# Designing a nanobody against a Uma2 family endonuclease

Target, a Uma2 family endonuclease from a Bryobacterales bacterium: MVMSSTTLVPVEEYLRYSEKPNCEYKDGVVYPKAMPAKFHSIIQSALLMLLRAQGVRPLPELTVRISATKYLVPDVVVASRFPGPYPTEPVQLCCEILSPEDRLVAMLGKCEEYHAWGVPFCWVIDPVKRTAWEYHSGLEPLRVATDLRAGELAVNLEELFSELDSGPI

Starting nanobody, numbered sequentially along the chain: EVQLQESGGGLVQAGGSLRLSCAASGSISSLDDMGWYRQAPGKQREVVAVIDGDGNTFYVDSVKGRFTISRDNAKNTVYLQMNSLKPEDTAVYYCNVDRRGPSASDEWGKGTLVTVSS

The predicted pose of the binder on its target:
Amino acid sequence: MVMSSTTLVPVEEYLRYSEKPNCEYKDGVVYPKAMPAKFHSIIQSALLMLLRAQGVRPLPELTVRISATKYLVPDVVVASRFPGPYPTEPVQLCCEILSPEDRLVAMLGKCEEYHAWGVPFCWVIDPVKRTAWEYHSGLEPLRVATDLRAGELAVNLEELFSELDSGPI
Amino acid sequence: EVQLQESGGGLVQAGGSLRLSCAASGSISSLDDMGWYRQAPGKQREVVAVIDGDGNTFYVDSVKGRFTISRDNAKNTVYLQMNSLKPEDTAVYYCNVDRRGPSASDEWGKGTLVTVSS
């Protein structure tokens, strides 16, 4: 794994990075995102399809500007609109899908950053353990057994995780 | 297989303190997350605190500043120091080890009751 140093980077330089979709930015520090593994990609693809089937248009890997000096990249977002190129108004749902290098503690903390920006709903999904969390603004994190919910949206976990078992890819 | 045994629960007055311990039998790797959950009567089991193998911690807002999670990897033990206890902290507290790998599973203790009287 290649780790960035703690050398501060001006935000203007971060915005010029040629590989910025693979990096996040917080207060002068550039953080590489974990490399997506196959299970992460399968779940991300399935999640996009299941959400789209409910009449919303989720976007994968969209950089969001949560403050003048903070740019994060949720694995999946849902919003009614995406003014661009990087949303500066809170989206409705941010989903984080764990890769092998990710830690639950870090992902729950990332949800808190989205809440502070104004996102009402967050999901955290672990494809390896086949577990999932709802972490909604103003509520405690909830480890869910059957469905991930966000307002009127609902994704059945058995349906979602069955994509991990769907033959050769 | 890991077996988890909680201890340290009991009855305590509001404002008091308790220290919960959870000993794990079997192999616990530094990549396993360990944590404490609680379940009050009629409620779903909720997370209280999580600690990873590097010592990074997460706490729910209702316990921040009052509870401290720690782990001793040499002893395969996770601890929850609970200070400034409130009646709403009354619950059965469960130890959890969140194992990674192809046969990954959650390992849960049997729970220890904490009752905080007003």

All structures and binding effects here are predictions from computer-built interfaces, not measurements.

## Round 1: F58Y

Binder Phe58, in CDR2, rests against target Val105, Leu108, Tyr135 and Pro141. How does F58Y fare against the template, meaning the best design so far?

It is predicted to fare far worse, and no reliable binding pose emerges. Tyrosine adds only a hydroxyl, so this largely nonpolar site may lack room or a partner for that group. Phe58 stays.

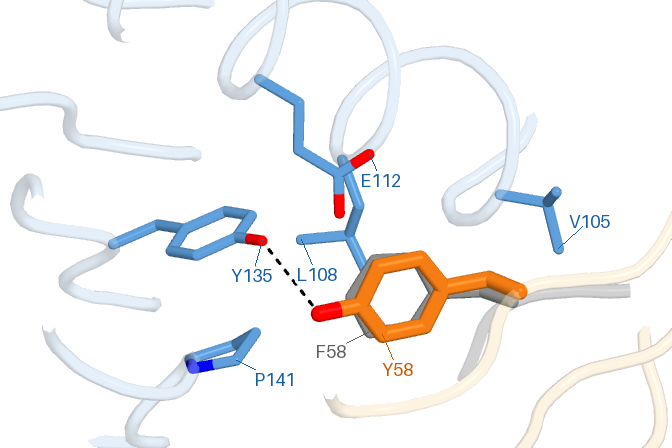
F58Y, with the old side chain in gray, the new one in orange, and target Val105, Leu108, Glu112, Tyr135 and Pro141 in blue. Dashes in these pictures mark polar contacts in a single prediction; the description keeps to bonds found in a majority of the models.

## Round 2: R99K

Binder Arg99, in CDR3, only grazes target Lys129. True or false: R99K changes binding very little?

True, as predicted. Lys99 makes a backbone hydrogen bond with Lys129, but exchanging one long, positive side chain for another probably alters little else. The replacement is not kept.

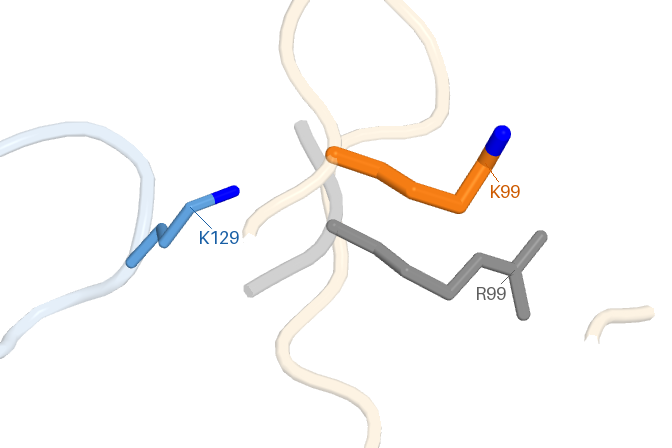
R99K beside target Lys129.

## Round 3: T57I

Binder Thr57, in CDR2, has marginal contact with target Val105. How would you characterise the effect of T57I?

Neutral: predicted binding is about the same. Isoleucine also just brushes Val105, so its extra nonpolar surface apparently goes unused. The template is unchanged.

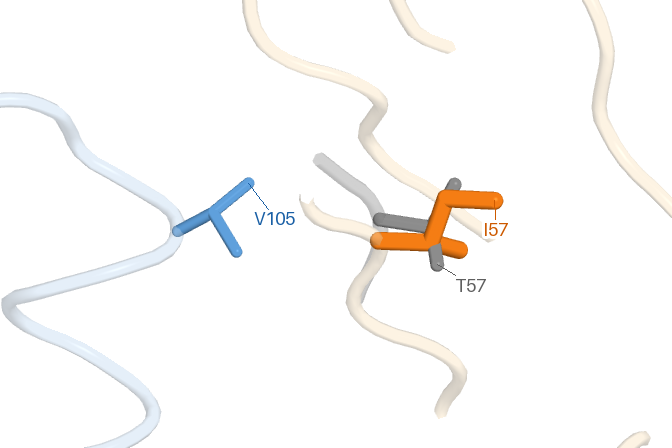
T57I beside target Val105.

## Round 4: G101T

Binder Gly101, in CDR3, lightly touches target Val128. Is G101T a gain, a loss or a wash?

A predicted loss, with no dependable placement on the target. The loop may need a backbone shape that glycine adopts easily and branched threonine resists. Gly101 stays.

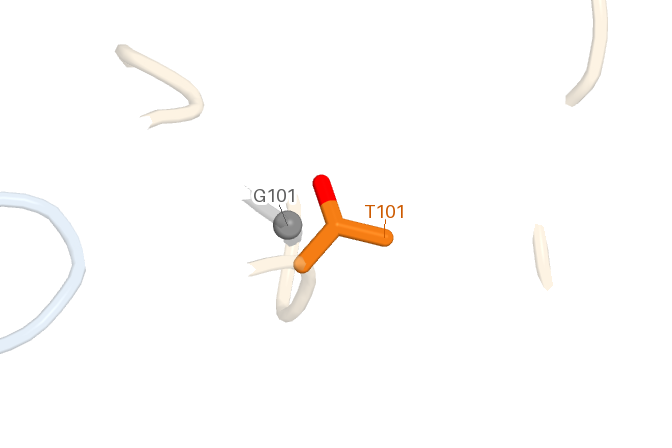
G101T, with no target residue near enough to draw.

## Round 5: Y59R + R99F

Binder Tyr59, in CDR2, has no consistent target contact, and binder Arg99 grazes target Lys129. Is Y59R + R99F an improvement or a regression?

A large predicted improvement, and the pair enters the template. Neither new side chain holds a contact with the target. Elsewhere, binder Asp33 and Gln44 gain hydrogen bonds to the backbones of target Val105 and Arg143, respectively. Binder Phe58 trades contact with target Val105 for Glu112, and binder Asp98 stops resting against Lys129.

The benefit looks indirect, perhaps a change in how the nanobody sits, and this round cannot assign it to either replacement.

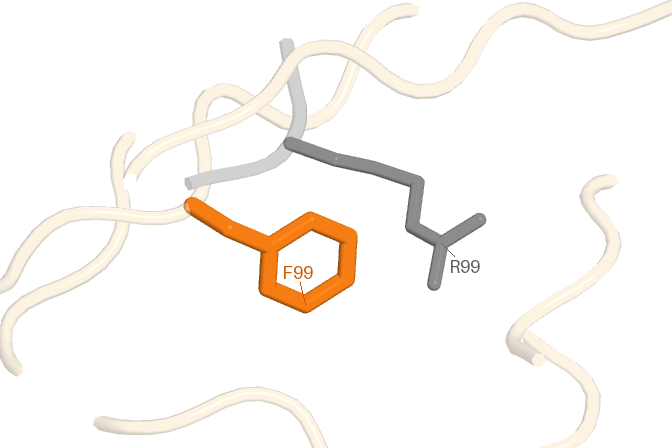
R99F, with no target residue near enough to draw.

## Round 6: V50I + D106W

Binder Val50, in CDR2, lies against target Val105. Binder Asp106, in CDR3, leans on target Lys129 and forms salt bridges with it and Arg143. Would you expect V50I + D106W to help?

No, it is predicted to hinder binding. Ile50 still meets Val105 and Trp106 lies against Arg143, but position 106 loses its salt bridges. Binder Asp33 loses its bonds to the backbone of target Leu104 and Val105, and binder Tyr37 leaves target Trp133. New contacts, including a salt bridge from binder Asp98 to Arg143, apparently fail to compensate. Neither replacement is kept, though their separate effects are unknown.

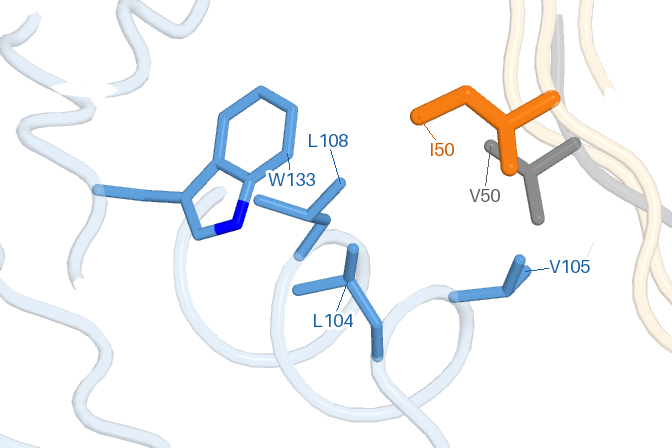
V50I among target Leu104, Val105, Leu108 and Trp133.

## Round 7: D33P + S105T

Binder Asp33, in CDR1, contacts target Arg103 and hydrogen-bonds to the backbone of Leu104 and Val105. Binder Ser105, in CDR3, skims target Lys129. How does D33P + S105T fare against the template?

Far worse in the prediction, with no trustworthy pose. Proline's side chain cannot accept those hydrogen bonds, which is a plausible cause, although S105T may contribute. Both are dropped.

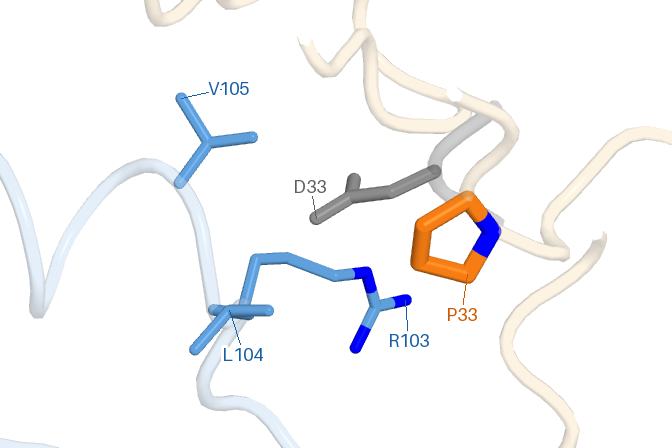
D33P beside target Arg103, Leu104 and Val105.

## Round 8: F58Y + A104R

Binder Phe58 now sits among target Leu108, Glu112, Tyr135 and Pro141, while binder Ala104, in CDR3, rests on target Val128. True or false: F58Y + A104R changes binding very little?

False; predicted binding deteriorates sharply, and the complex cannot be modelled with confidence. F58Y alone does similar damage in round 1, so it may suffice here, leaving the effect of A104R unknown. The template stands.

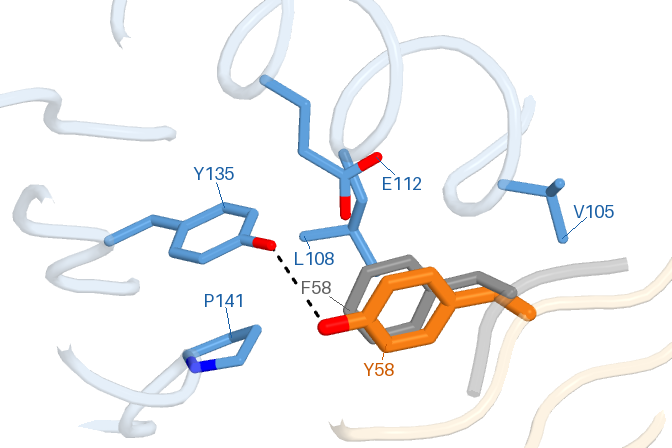
F58Y among target Val105, Leu108, Glu112, Tyr135 and Pro141.

## Round 9: L31K

Binder Leu31, in CDR1, makes glancing contact with target Arg103. How would you characterise the effect of L31K?

Unfavourable: predicted binding suffers. Lys31 gains a backbone hydrogen bond with Arg103, but the bonds from binder Asp33 to target Val105 and from binder Gln44 to target Arg143 disappear. A positive charge near Arg103 may nudge the nanobody out of position. Leu31 stays.

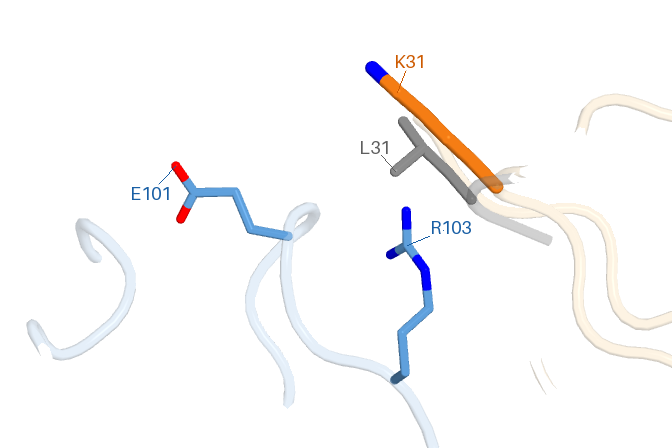
L31K beside target Glu101 and Arg103.

## Round 10: F99K

Binder Phe99 has no lasting contact with the target. Is F99K a gain, a loss or a wash?

A computed loss. Lys99 grazes target Lys129, and binder Gln44 loses its bond to the backbone of target Arg143. Together with rounds 2 and 5, this suggests that phenylalanine suits the position better than a positive residue, perhaps by shaping CDR3 or avoiding repulsion from Lys129. Phe99 stays.

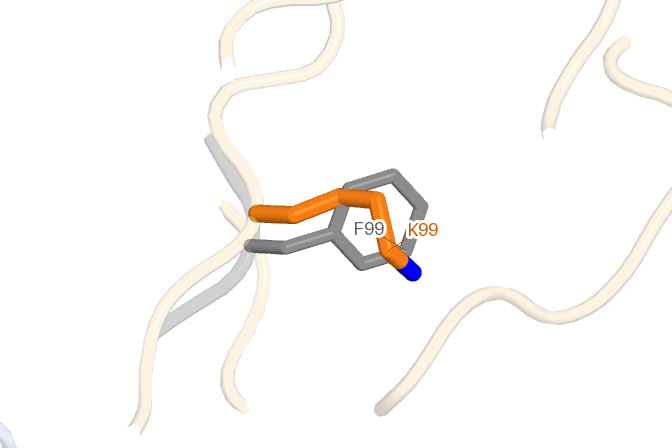
F99K, with no target residue near enough to draw.

## Round 11: S103R

Binder Ser103, in CDR3, just reaches target Val128. Is S103R an improvement or a regression?

A predicted regression. The new arginine finds no regular partner on the target. Binder Asp52 loses its salt bridge with target Arg103, and binder Asp33 and Gln44 lose their bonds to target Val105 and Arg143. The added bulk or charge may shift the wider interface. Ser103 stays.

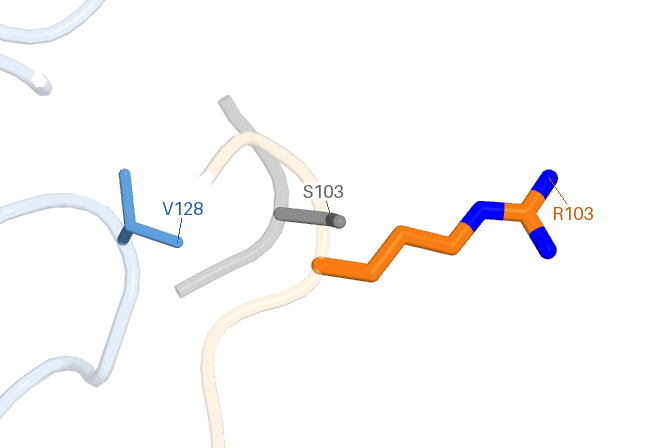
S103R beside target Val128.

## Round 12: D106T

Binder Asp106 pairs its negative charge with target Lys129 and Arg143. Would you expect D106T to help?

No, modelled binding weakens. Thr106 offers only a hydrogen bond to Arg143. Binder Asp33 and Asp98 form salt bridges with Lys129 and Arg143, respectively, while Asp33 abandons the backbone of target Leu104 and Val105. As in round 6, removing this charge seems to rearrange the interface at a cost. Asp106 stays.

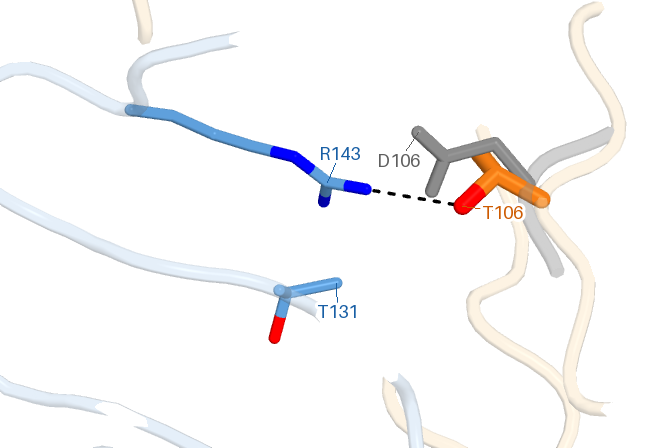
D106T beside target Thr131 and Arg143, with the old binder laid onto the new pose.

## Round 13: G53W

Binder Gly53, in CDR2, brushes target Arg103. How does G53W fare against the template?

It is predicted to fare worse. Despite its size, tryptophan still makes only slight contact with Arg103. Binder Asp98 regains close contact with target Lys129, but binder Asp33 loses its bonds to target Leu104 and Val105, and binder Arg100 loses one to the backbone of target Asp102. The ring may displace neighbouring loops. Gly53 stays.

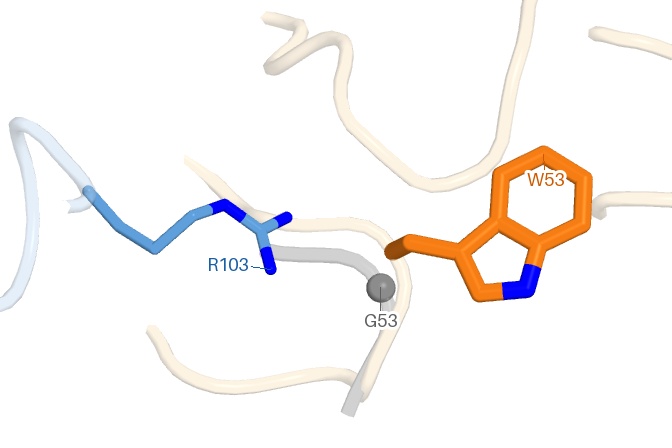
G53W beside target Arg103.

## Round 14: D33E

Binder Asp33 lies against target Arg103 and bonds to the backbone of Leu104 and Val105, where a target helix begins. True or false: D33E changes binding very little?

False; predicted binding improves, and Glu33 joins the template. It preserves those contacts and also presses against Leu104. A carboxylate suits the exposed backbone NH groups at the start of a helix, and glutamate's extra carbon probably improves its reach and fit.

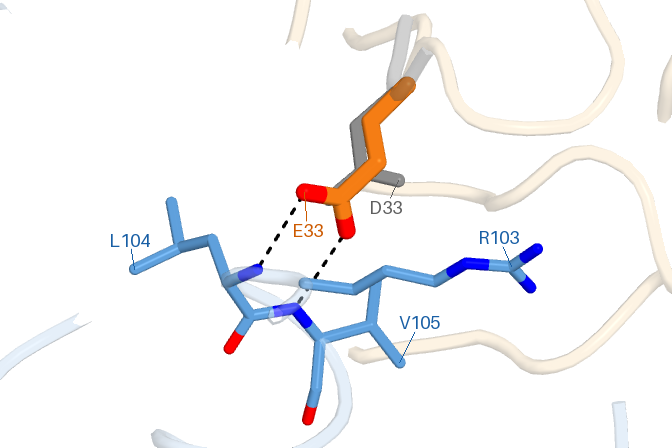
D33E beside target Arg103, Leu104 and Val105.

## Round 15: F58Y + D98I

Binder Phe58 contacts target Leu108, Glu112, Tyr135 and Pro141, and binder Asp98, in CDR3, forms a salt bridge with target Lys129. How would you characterise the effect of F58Y + D98I?

Strongly unfavourable in the prediction, with no convincing pose. Isoleucine cannot form the salt bridge, but its cost cannot be separated from that of tyrosine, which is damaging alone in round 1. Neither is kept.

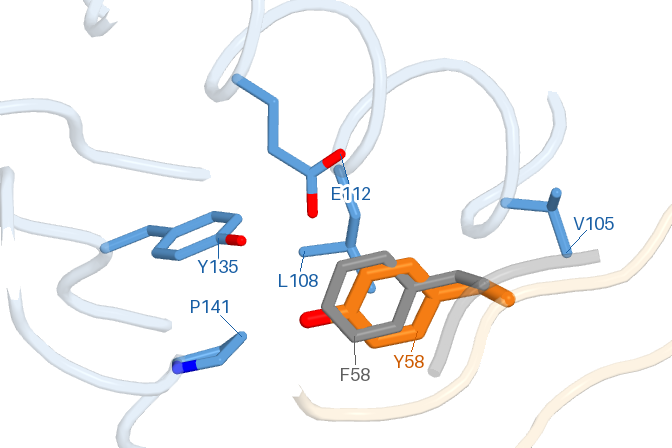
F58Y with target Val105, Leu108, Glu112, Tyr135 and Pro141.

## Round 16: F58Q

The ring of binder Phe58 spans target Leu108 and Glu112 on the helix, Tyr135 on a strand and Pro141 in a loop. Is F58Q a gain, a loss or a wash?

A large predicted loss. Gln58 meets only target Val105 and Leu108. Binder Val60 picks up Pro141, and binder Glu46 no longer sits near the like charge of target Glu140, but neither change rescues the design. Flexible, polar glutamine probably fills the site less well than a nonpolar ring. Phe58 stays.

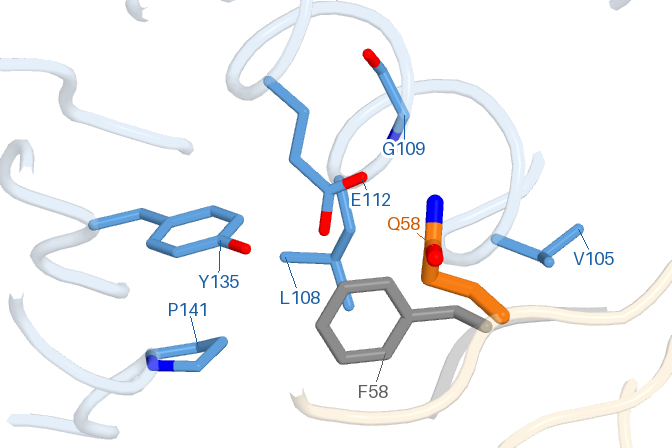
F58Q among target Val105, Leu108, Gly109, Glu112, Tyr135 and Pro141.

## Round 17: E33Y + A104I

Binder Glu33 contacts target Arg103 and Leu104 and bonds to the helix backbone. Binder Ala104 nestles against target Val128 and Lys129. Is E33Y + A104I an improvement or a regression?

A large predicted regression, and the binding pose is unresolved. Losing the carboxylate at position 33 is a plausible cause, as in round 7, but isoleucine could also crowd the target loop. Both are dropped.

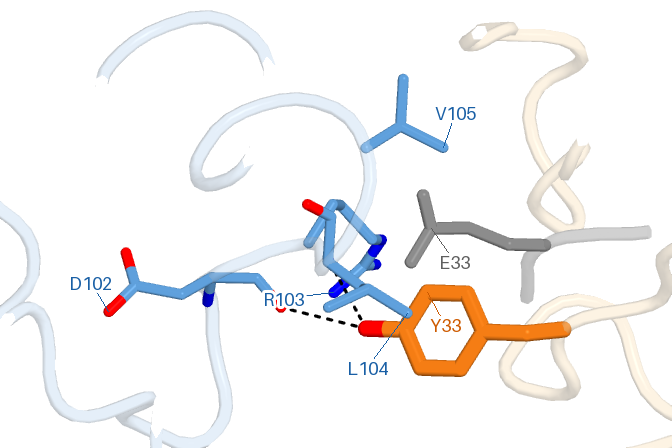
E33Y beside target Asp102, Arg103, Leu104 and Val105.

## Round 18: R100G

Binder Arg100, in CDR3, hydrogen-bonds to the backbone of target Ser99 and Asp102 and forms a salt bridge with target Asp126, while lying near the target's positive Lys129. Would you expect R100G to help?

No, it is predicted to hinder binding greatly. Gly100 keeps no stable target contact, and binder Asp61 loses a backbone hydrogen bond with target Glu140. Arginine's polar network apparently outweighs any repulsion from Lys129. Arg100 stays.

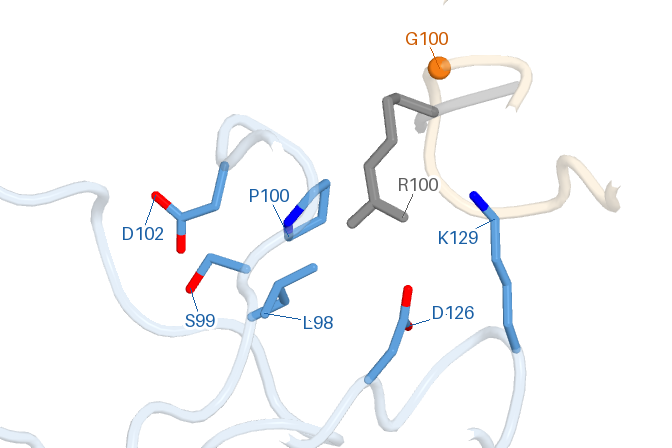
R100G among target Leu98, Ser99, Pro100, Asp102, Asp126 and Lys129.

## D33E + Y59R + R99F

The best design overall is the template from round 14. It is predicted to bind far better than the starting nanobody, and its interface is modelled with confidence.

Final sequence: EVQLQESGGGLVQAGGSLRLSCAASGSISSLDEMGWYRQAPGKQREVVAVIDGDGNTFRVDSVKGRFTISRDNAKNTVYLQMNSLKPEDTAVYYCNVDFRGPSASDEWGKGTLVTVSS

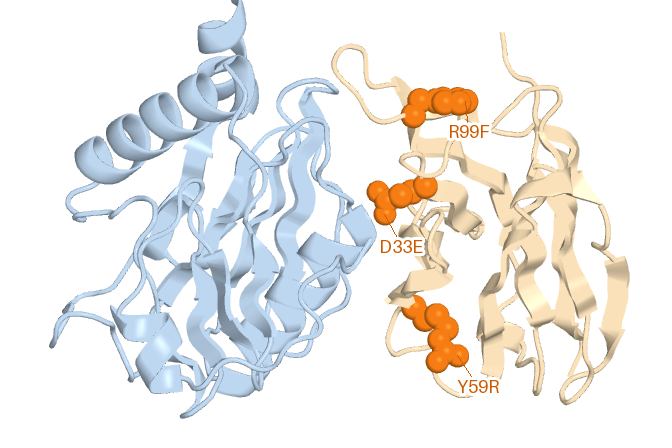
The whole final complex, with the target in pale blue, the binder in pale orange and the side chains changed by D33E + Y59R + R99F as orange spheres.

## What this target wants from a binder

The predictions favour a nonpolar core with charged partners around it. Binder position 58 does best with phenylalanine, against target Leu108, Glu112, Tyr135 and Pro141. Binder Tyr37 and Val47 cover target Trp133, and binder Val50 meets target Val105, though no round tests these individually.

Around that core, the models favour an acid at binder position 33, preferably glutamate, to meet the start of the target helix. They also favour binder Arg100 for target Asp126 and the nearby loop backbone, and binder Asp106 for target Lys129 and Arg143. Binder Asp52 and Asp54 complement target Arg103. The binder's Arg59 and Phe99 are favoured as a pair, although direct contacts do not explain why.

The predictions argue against tyrosine or glutamine at binder position 58, removing the charges at 100 or 106, and probably removing the acid at 33. They also disfavour positive side chains at 31, 99 and 103, and the larger residues tried in place of Gly53 and Gly101.